Client: My starting design is a 63-residue minibinder against a bacterial DUF4364 family protein.

The target sequence: MKTRAEIYGNEAADLLRIVTMYPGLREHQLLCFHPGKEDTAKALLSHLERQGRIFQTDGGGYFLAGQTPKTDHVLVRAVWVLLDFIRRVDYHAPADFPVKLVFFADGELYEIAYIAAGQEALVCHALRGNKGGSRRIMLVDAPAQIAKIDCPGISGFCTVDEEGRTNYFKKAGGT

The starting binder: EERYFEQLDEIFEIKRSFFPVLRYMASNGYSSEELKKAVKDFKEYIKKLKEEAIEENRREEAQ

Folding the sequences together gives this model.
């Protein structure tokens, strides 16, 4: 049987790790990593801040103490996609170009790749070098980009608005 | 206490390094069940490391 101190220590460590992996997340996003335990997570964030381990900027984002407070806004958008799956996620981490974020859910490896307007050919070329075995979600700035993206292995496309609302699209399948 | 947070940072780096293992397995024909087991075993390993770091910190504070 685990003590309360062991449970809180583990959950605080997990929140600290999330802030480290995804600098600049706001409180609401951080609470969403613990659905059904939001009040506990809020108390733990306050505790970590009082300990001087994390700090919050005027923009509301959380950062690891001693870190330059810079936000990768594409990564933050990818976190909203991750949070749609969070109840089924067993593993997640930031990744390197052409992938922004990876997660493992329901026995499947998901990769979130960002395609800026005008970079459709570049990103698709970089993705062609990978074998397979993962599901790819293409994060785009606008649905109009979808027609320009023609590479294999895409499970779907996603936009994320300024409020963090996700919208998912499939390319029109072969007519 | 400083040692404790250093241990947590080390655990984070280990957790981040697991992605290449998962990608390799997914790309080389491992089944969904084999991937689930690998993830489960990794999570158990990480949990053990975190519990050891937490327990060590409690013992030091109790002195």

How does it sit?

Consultant: Every structure and outcome here is a computed prediction, untested by experiment. The binder lays two helices against the target. On the first, F5, L8 and F12 meet a mostly helical target patch around A13, L16, R17 and T20, while F18, F19 and L22 gather around the target's strand residue Y91. On the second, L35, K36 and V39 cover target F104, and K43 pairs with target D90. This design is our first reference, meaning the best so far, against which a step is judged.

Client: Is L35F, in the second helix, bad news for binding?

Consultant: Yes, predicted binding suffers badly. Binder L35 rests on target F104, and with phenylalanine there the binder cannot be placed reliably. A larger, rigid ring may not fit where leucine does, though that is an inference.

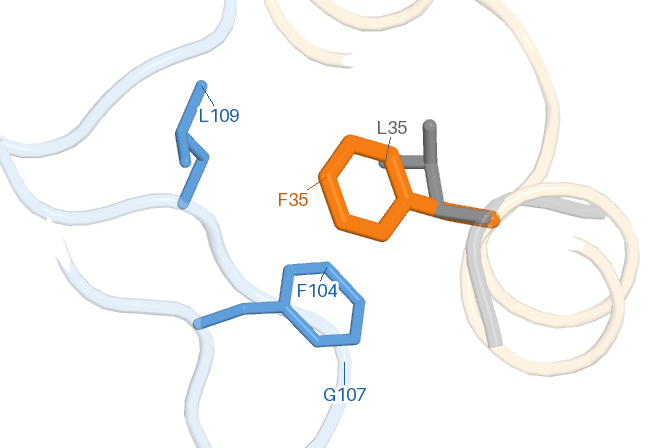
L35F laid onto the reference pose, with the old side chain gray, the new one orange and target F104, G107 and L109 blue. Only one of the repeated predictions is pictured each time, with dashes for its possible hydrogen bonds; the discussion ignores those that don't recur across predictions.

Client: After E1Y, does the binder hold the target more or less avidly?

Consultant: Less avidly, the predictions suggest. E1, at the binder's tip, only grazes target Q51. The variant has no dependable pose, and so slight an original contact does not explain the loss.

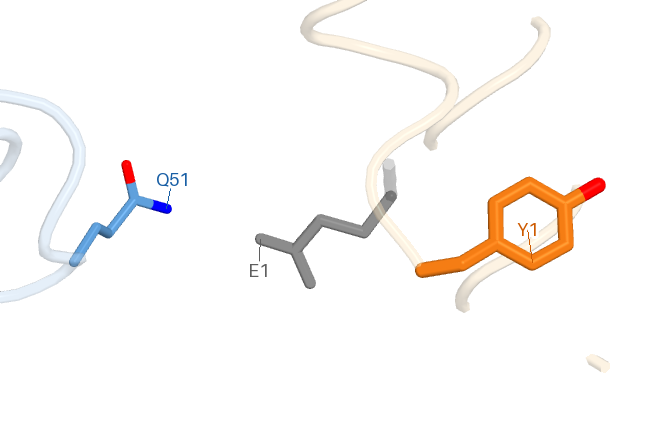
E1Y overlaid on the reference pose, beside target Q51.

Client: Are S27N and I54V together harmful or helpful to the complex?

Consultant: Harmful, as modelled. S27 in the binder's first helix hydrogen-bonds to the backbone of target G132, and I54 in the second lies against target G9 and N10. Asparagine changes the reach of the polar group and valine offers less packing surface, but the new pose is uncertain and neither swap can be blamed alone.

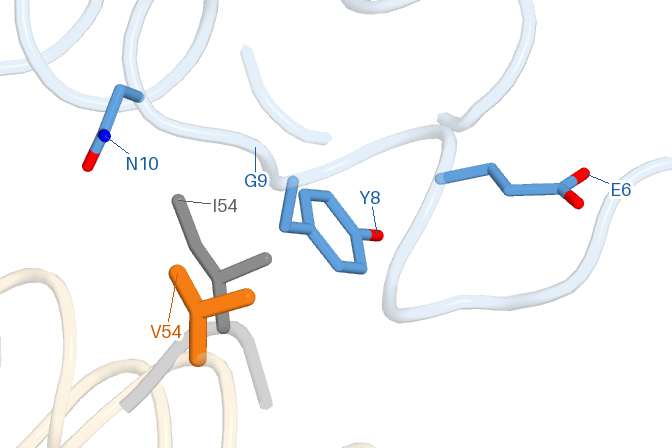
I54V with target E6, Y8, G9 and N10.

Client: Does I54L on its own strengthen binding?

Consultant: No, computed binding gets weaker. Leucine matches isoleucine in size but branches differently, so the fit against target G9 and N10 may depend on shape. Without a trustworthy pose, that remains tentative.

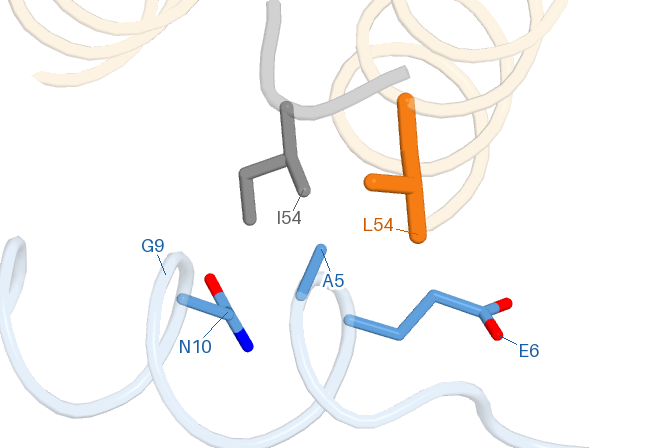
I54L with target A5, E6, G9 and N10.

Client: Does R16V gain or lose affinity compared with the reference?

Consultant: It loses predicted affinity. R16, in the binder's first helix, lightly brushes target Y91, P94 and D96. Valine is shorter, uncharged and less suited to a helix. Any of these could matter, but the variant's placement is too doubtful to tell.

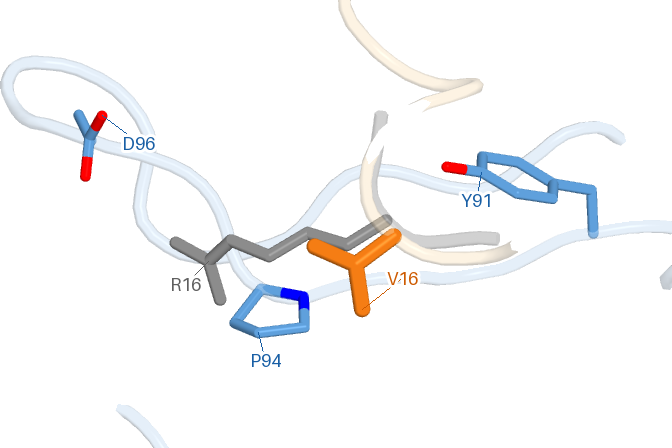
R16V with target Y91, P94 and D96.

Client: Frankly, is S27Y bad news?

Consultant: Yes, binding is expected to suffer. The binder's small serine bonds to the backbone of target G132, and a bulky tyrosine might struggle to do the same beside that loop. No clear pose emerges to check this, and the starting design remains the reference.

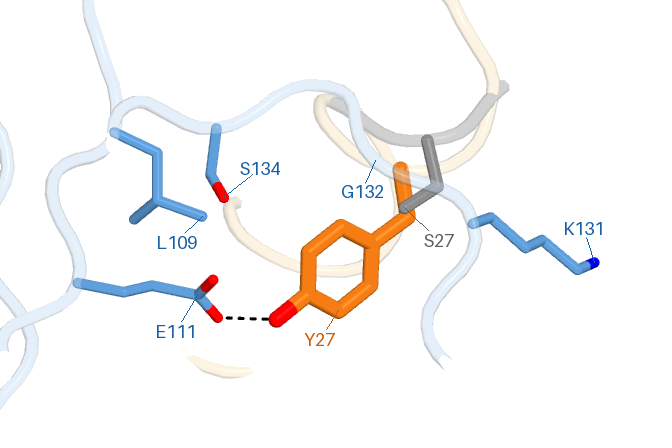
S27Y with target L109, E111, K131, G132 and S134.

Client: With F19A, in the first helix, is binding more or less avid?

Consultant: Far more avid, by prediction. Binder F19 lies against target Y91, A95 and V102. Alanine keeps the packing and backbone hydrogen bond with Y91, while binder R23 now settles onto target V99 and V102. The ring plausibly crowds this surface, and trimming it lets the helix seat better. The gain comes even though binder S27 loses its bond to target G132 and binder V39 leaves target D90. F19A is carried forward in the new reference.

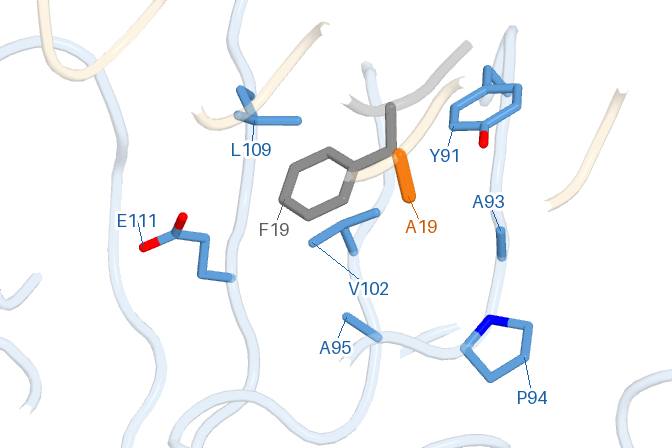
F19A among target Y91, A93, P94, A95 and V102.

Client: Is Y4W, early in the first helix, harmful or helpful?

Consultant: Harmful, in the predictions. Binder Y4 skims target Y8, G9 and A13, whereas tryptophan finds no lasting contact despite its size. A hydrogen bond appears between binder S27 and target N130, but apparently does not compensate.

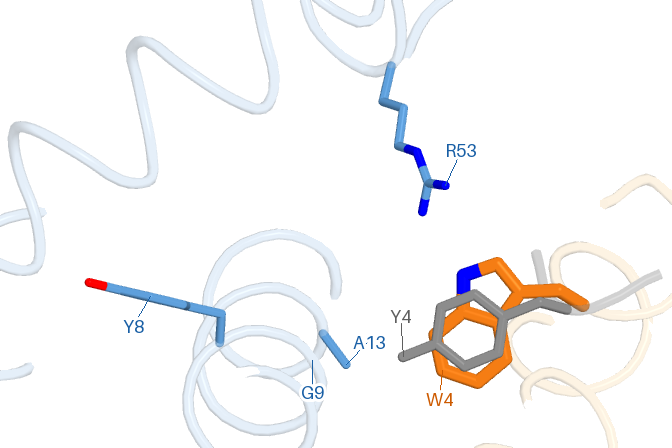
Y4W with target Y8, G9, A13 and R53.

Client: Does Y4V combined with E61I strengthen binding?

Consultant: No, modelled binding gets much weaker. Valine gives up the tyrosine's light contacts, and position 61, late in the binder's second helix, has no stable partner before or after. Binder F12 also slips from target L16 to M21, and binder V39 meets target D90. Both replacements of Y4 lose touch with the target, suggesting tyrosine fits there, but this step cannot separate the two swaps.

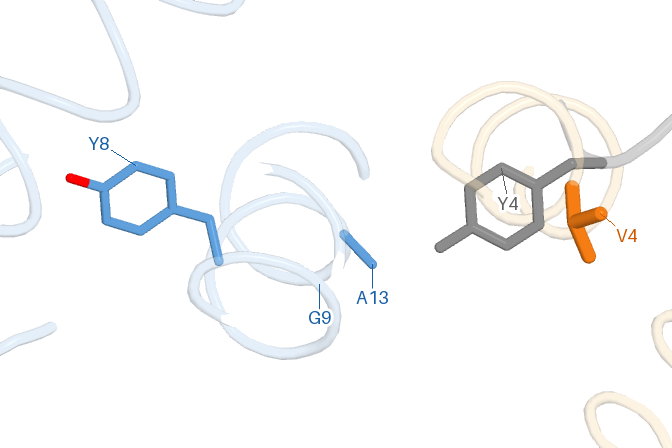
Y4V with target Y8, G9 and A13.

Client: Explain whether F5P with K43T gains or loses affinity.

Consultant: It loses a great deal of predicted affinity. Binder F5 presses on target L16 and R53, while proline only grazes R53 and may disturb the helix. At binder position 43, threonine hardly reaches target D90 and cannot replace lysine's salt bridge. Binder S27 and V39 pick up contacts, but both swapped sites lose grip, and either could drive the drop.

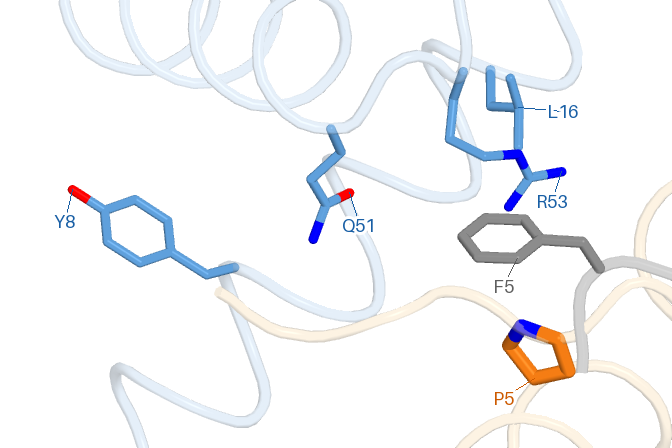
F5P with target Y8, L16, Q51 and R53.

Client: Is G29Q bad news for binding?

Consultant: No, the prediction is neutral news. Position 29 lies in the loop between the binder's helices, and neither glycine nor glutamine holds onto the target. The swap is not kept.

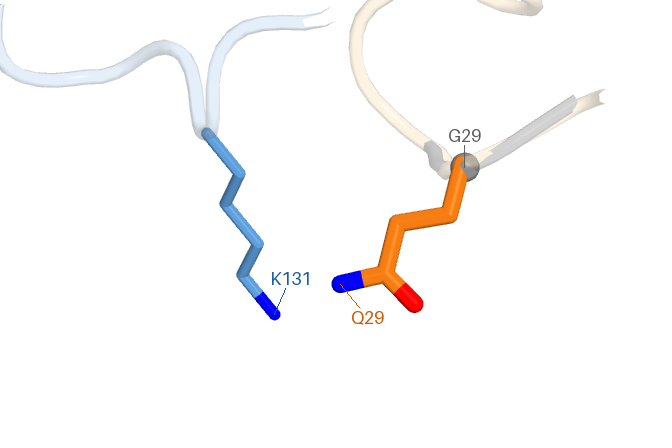
G29Q with target K131.

Client: After R16F, does the binder bind more or less avidly?

Consultant: Much less avidly, as computed. In the current reference, binder R16 lies along target M21 and P94. Phenylalanine keeps neither contact, and the binder shifts. Its E6, E10 and E13 find new partners, but its F5 leaves target L16 and R53, and its E2 loses a salt bridge to R53. Together with R16V, this suggests the site prefers arginine's long, flexible, charged side chain to a purely hydrophobic one.

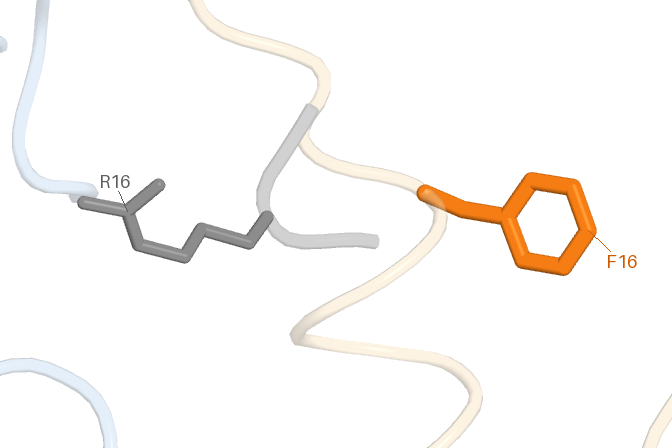
R16F with the old binder laid onto the new pose, and no target residue near enough to draw.

Client: Is the pair F12A and L35H harmful or helpful?

Consultant: Very harmful to the modelled complex. Binder F12 spans target L16, R17 and T20, and alanine reaches only T20. The binder's H35 still meets target F104 and adds L109, but puts a polar ring on a hydrophobic surface. Elsewhere, binder A19 stops packing against target Y91, and binder K50 pairs with target D14 while nearing the like-charged R17. The lost phenyl ring is a plausible cause, but histidine may contribute too.

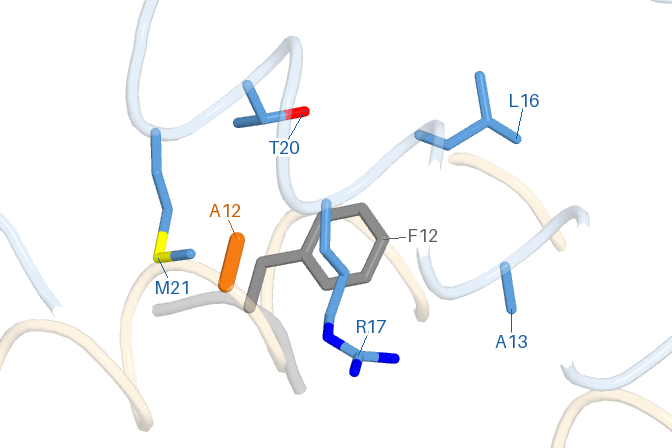
F12A with target A13, L16, R17, T20 and M21.

Client: Does F5A alone strengthen binding?

Consultant: No, predicted binding gets far weaker. Alanine loses the hold on target L16 and R53, and the salt bridge from binder E2 to R53 goes as well. Since alanine suits helices, this points to the missing ring itself, which appears to anchor this end of the binder.

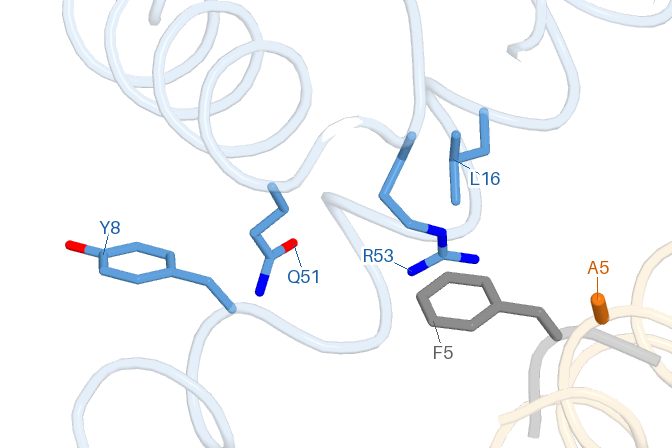
F5A with target Y8, L16, Q51 and R53.

Client: Does L22I, in the first helix, gain or lose affinity against the reference?

Consultant: Neither; computed affinity is about conserved. Binder L22 touches target Y91 and L109. Isoleucine keeps only L109, and binder A19 also loses its packing on Y91. The site seems to tolerate either hydrophobic shape, and leucine stays.

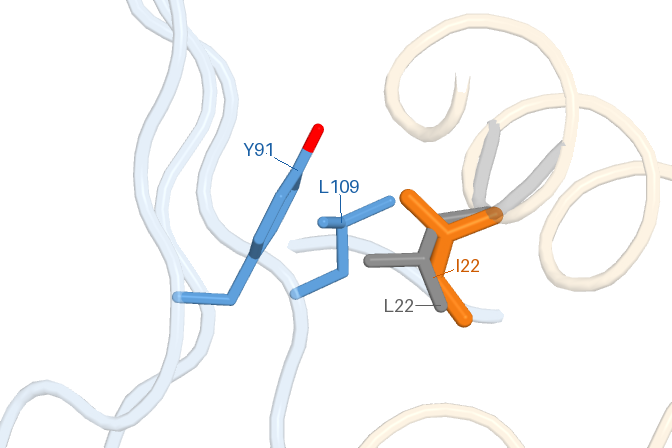
L22I with target Y91 and L109.

Client: Plainly put, is K15E in that helix bad news?

Consultant: No, good news: predicted binding rises. Binder K15 holds a positive charge next to the target's positive R17. Glutamate makes a salt bridge there and keeps the backbone hydrogen bond to target Y91. Binder positions 15 and 42 stop packing against Y91, while binder K43 gains a bond to the backbone of target D90. Turning repulsion into attraction is the likely benefit, and K15E joins F19A in the reference.

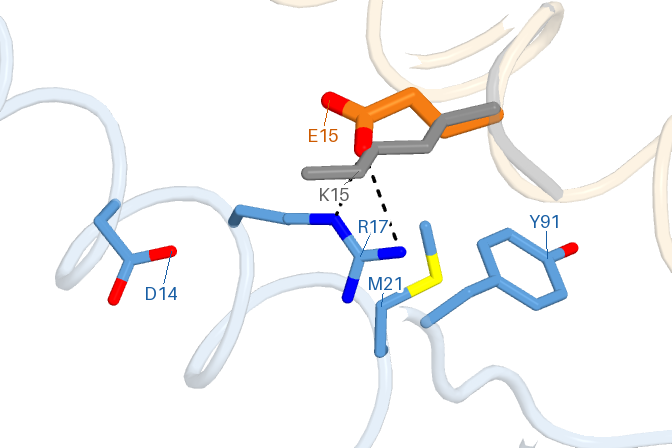
K15E with target D14, R17, M21 and Y91.

Client: After E1N and K43N together, is binding more or less avid?

Consultant: More avid, according to the predictions. At the binder's tip, E1 packs and hydrogen-bonds with target Y8, whereas N1 makes a backbone hydrogen bond with it. Binder N43 retains the bond to the backbone of target D90 but gives up lysine's packing and salt bridge. These contacts do not explain the gain, and neither swap can be credited alone. Both enter the reference.

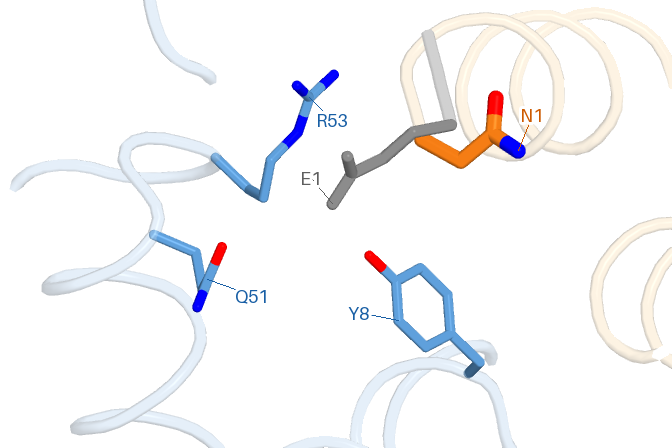
E1N with target Y8, Q51 and R53.

Client: Is F5Y with E61M harmful or helpful?

Consultant: Neither; it is modelled as roughly neutral. Binder Y5 stays on target L16 and R53, and trades packing on Y8 for a hydrogen bond to Q51. Binder M61 loses glutamate's faint contact with target R4 and Y8. Binder Y4 and N57 also leave target Y8, while binder A26 reaches target L109. Gains and losses may cancel, and neither swap is kept.

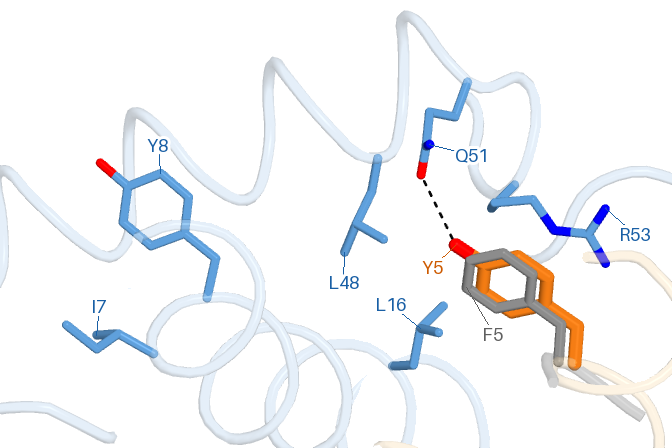
F5Y with target Y8, L16, Q51 and R53.

Client: Which design is best overall?

Consultant: The one carrying E1N, K15E, F19A and K43N. It is predicted to bind far better than the start, and its interface is modelled with confidence.

Its sequence: NERYFEQLDEIFEIERSFAPVLRYMASNGYSSEELKKAVKDFNEYIKKLKEEAIEENRREEAQ

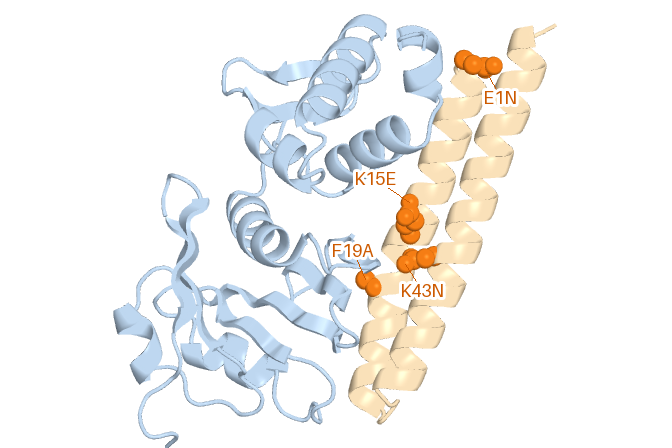
The whole final complex, with the target pale blue, the binder pale orange and the side chains changed by E1N, K15E, F19A and K43N as orange spheres.

Client: So what does this target want from a binder?

Consultant: Along the target's helical patch, the predictions favor an aromatic ring at binder position 5 against L16 and nearby R53, and probably another at 12 across L16, R17 and T20. They favor glutamate at 15, opposite target R17, with arginine kept at 16 and tyrosine at 4.

Over the target's strands, they favor a small residue at binder position 19, which seems to let binder R23 reach target V99 and V102. Leucine or isoleucine serves at 22 against target L109, and leucine at 35 against target F104. Toward the edges, serine at 27 and isoleucine at 54 fare best among those tried, and asparagines at 1 and 43 are supported only as a pair.

They disfavor bulky rings at binder positions 16, 19, 27 and 35, a positive charge at 15, and removing the ring at 5. Added hydrophobic bulk is no general route to tighter predicted binding here: each side chain has to suit the space and charge it faces.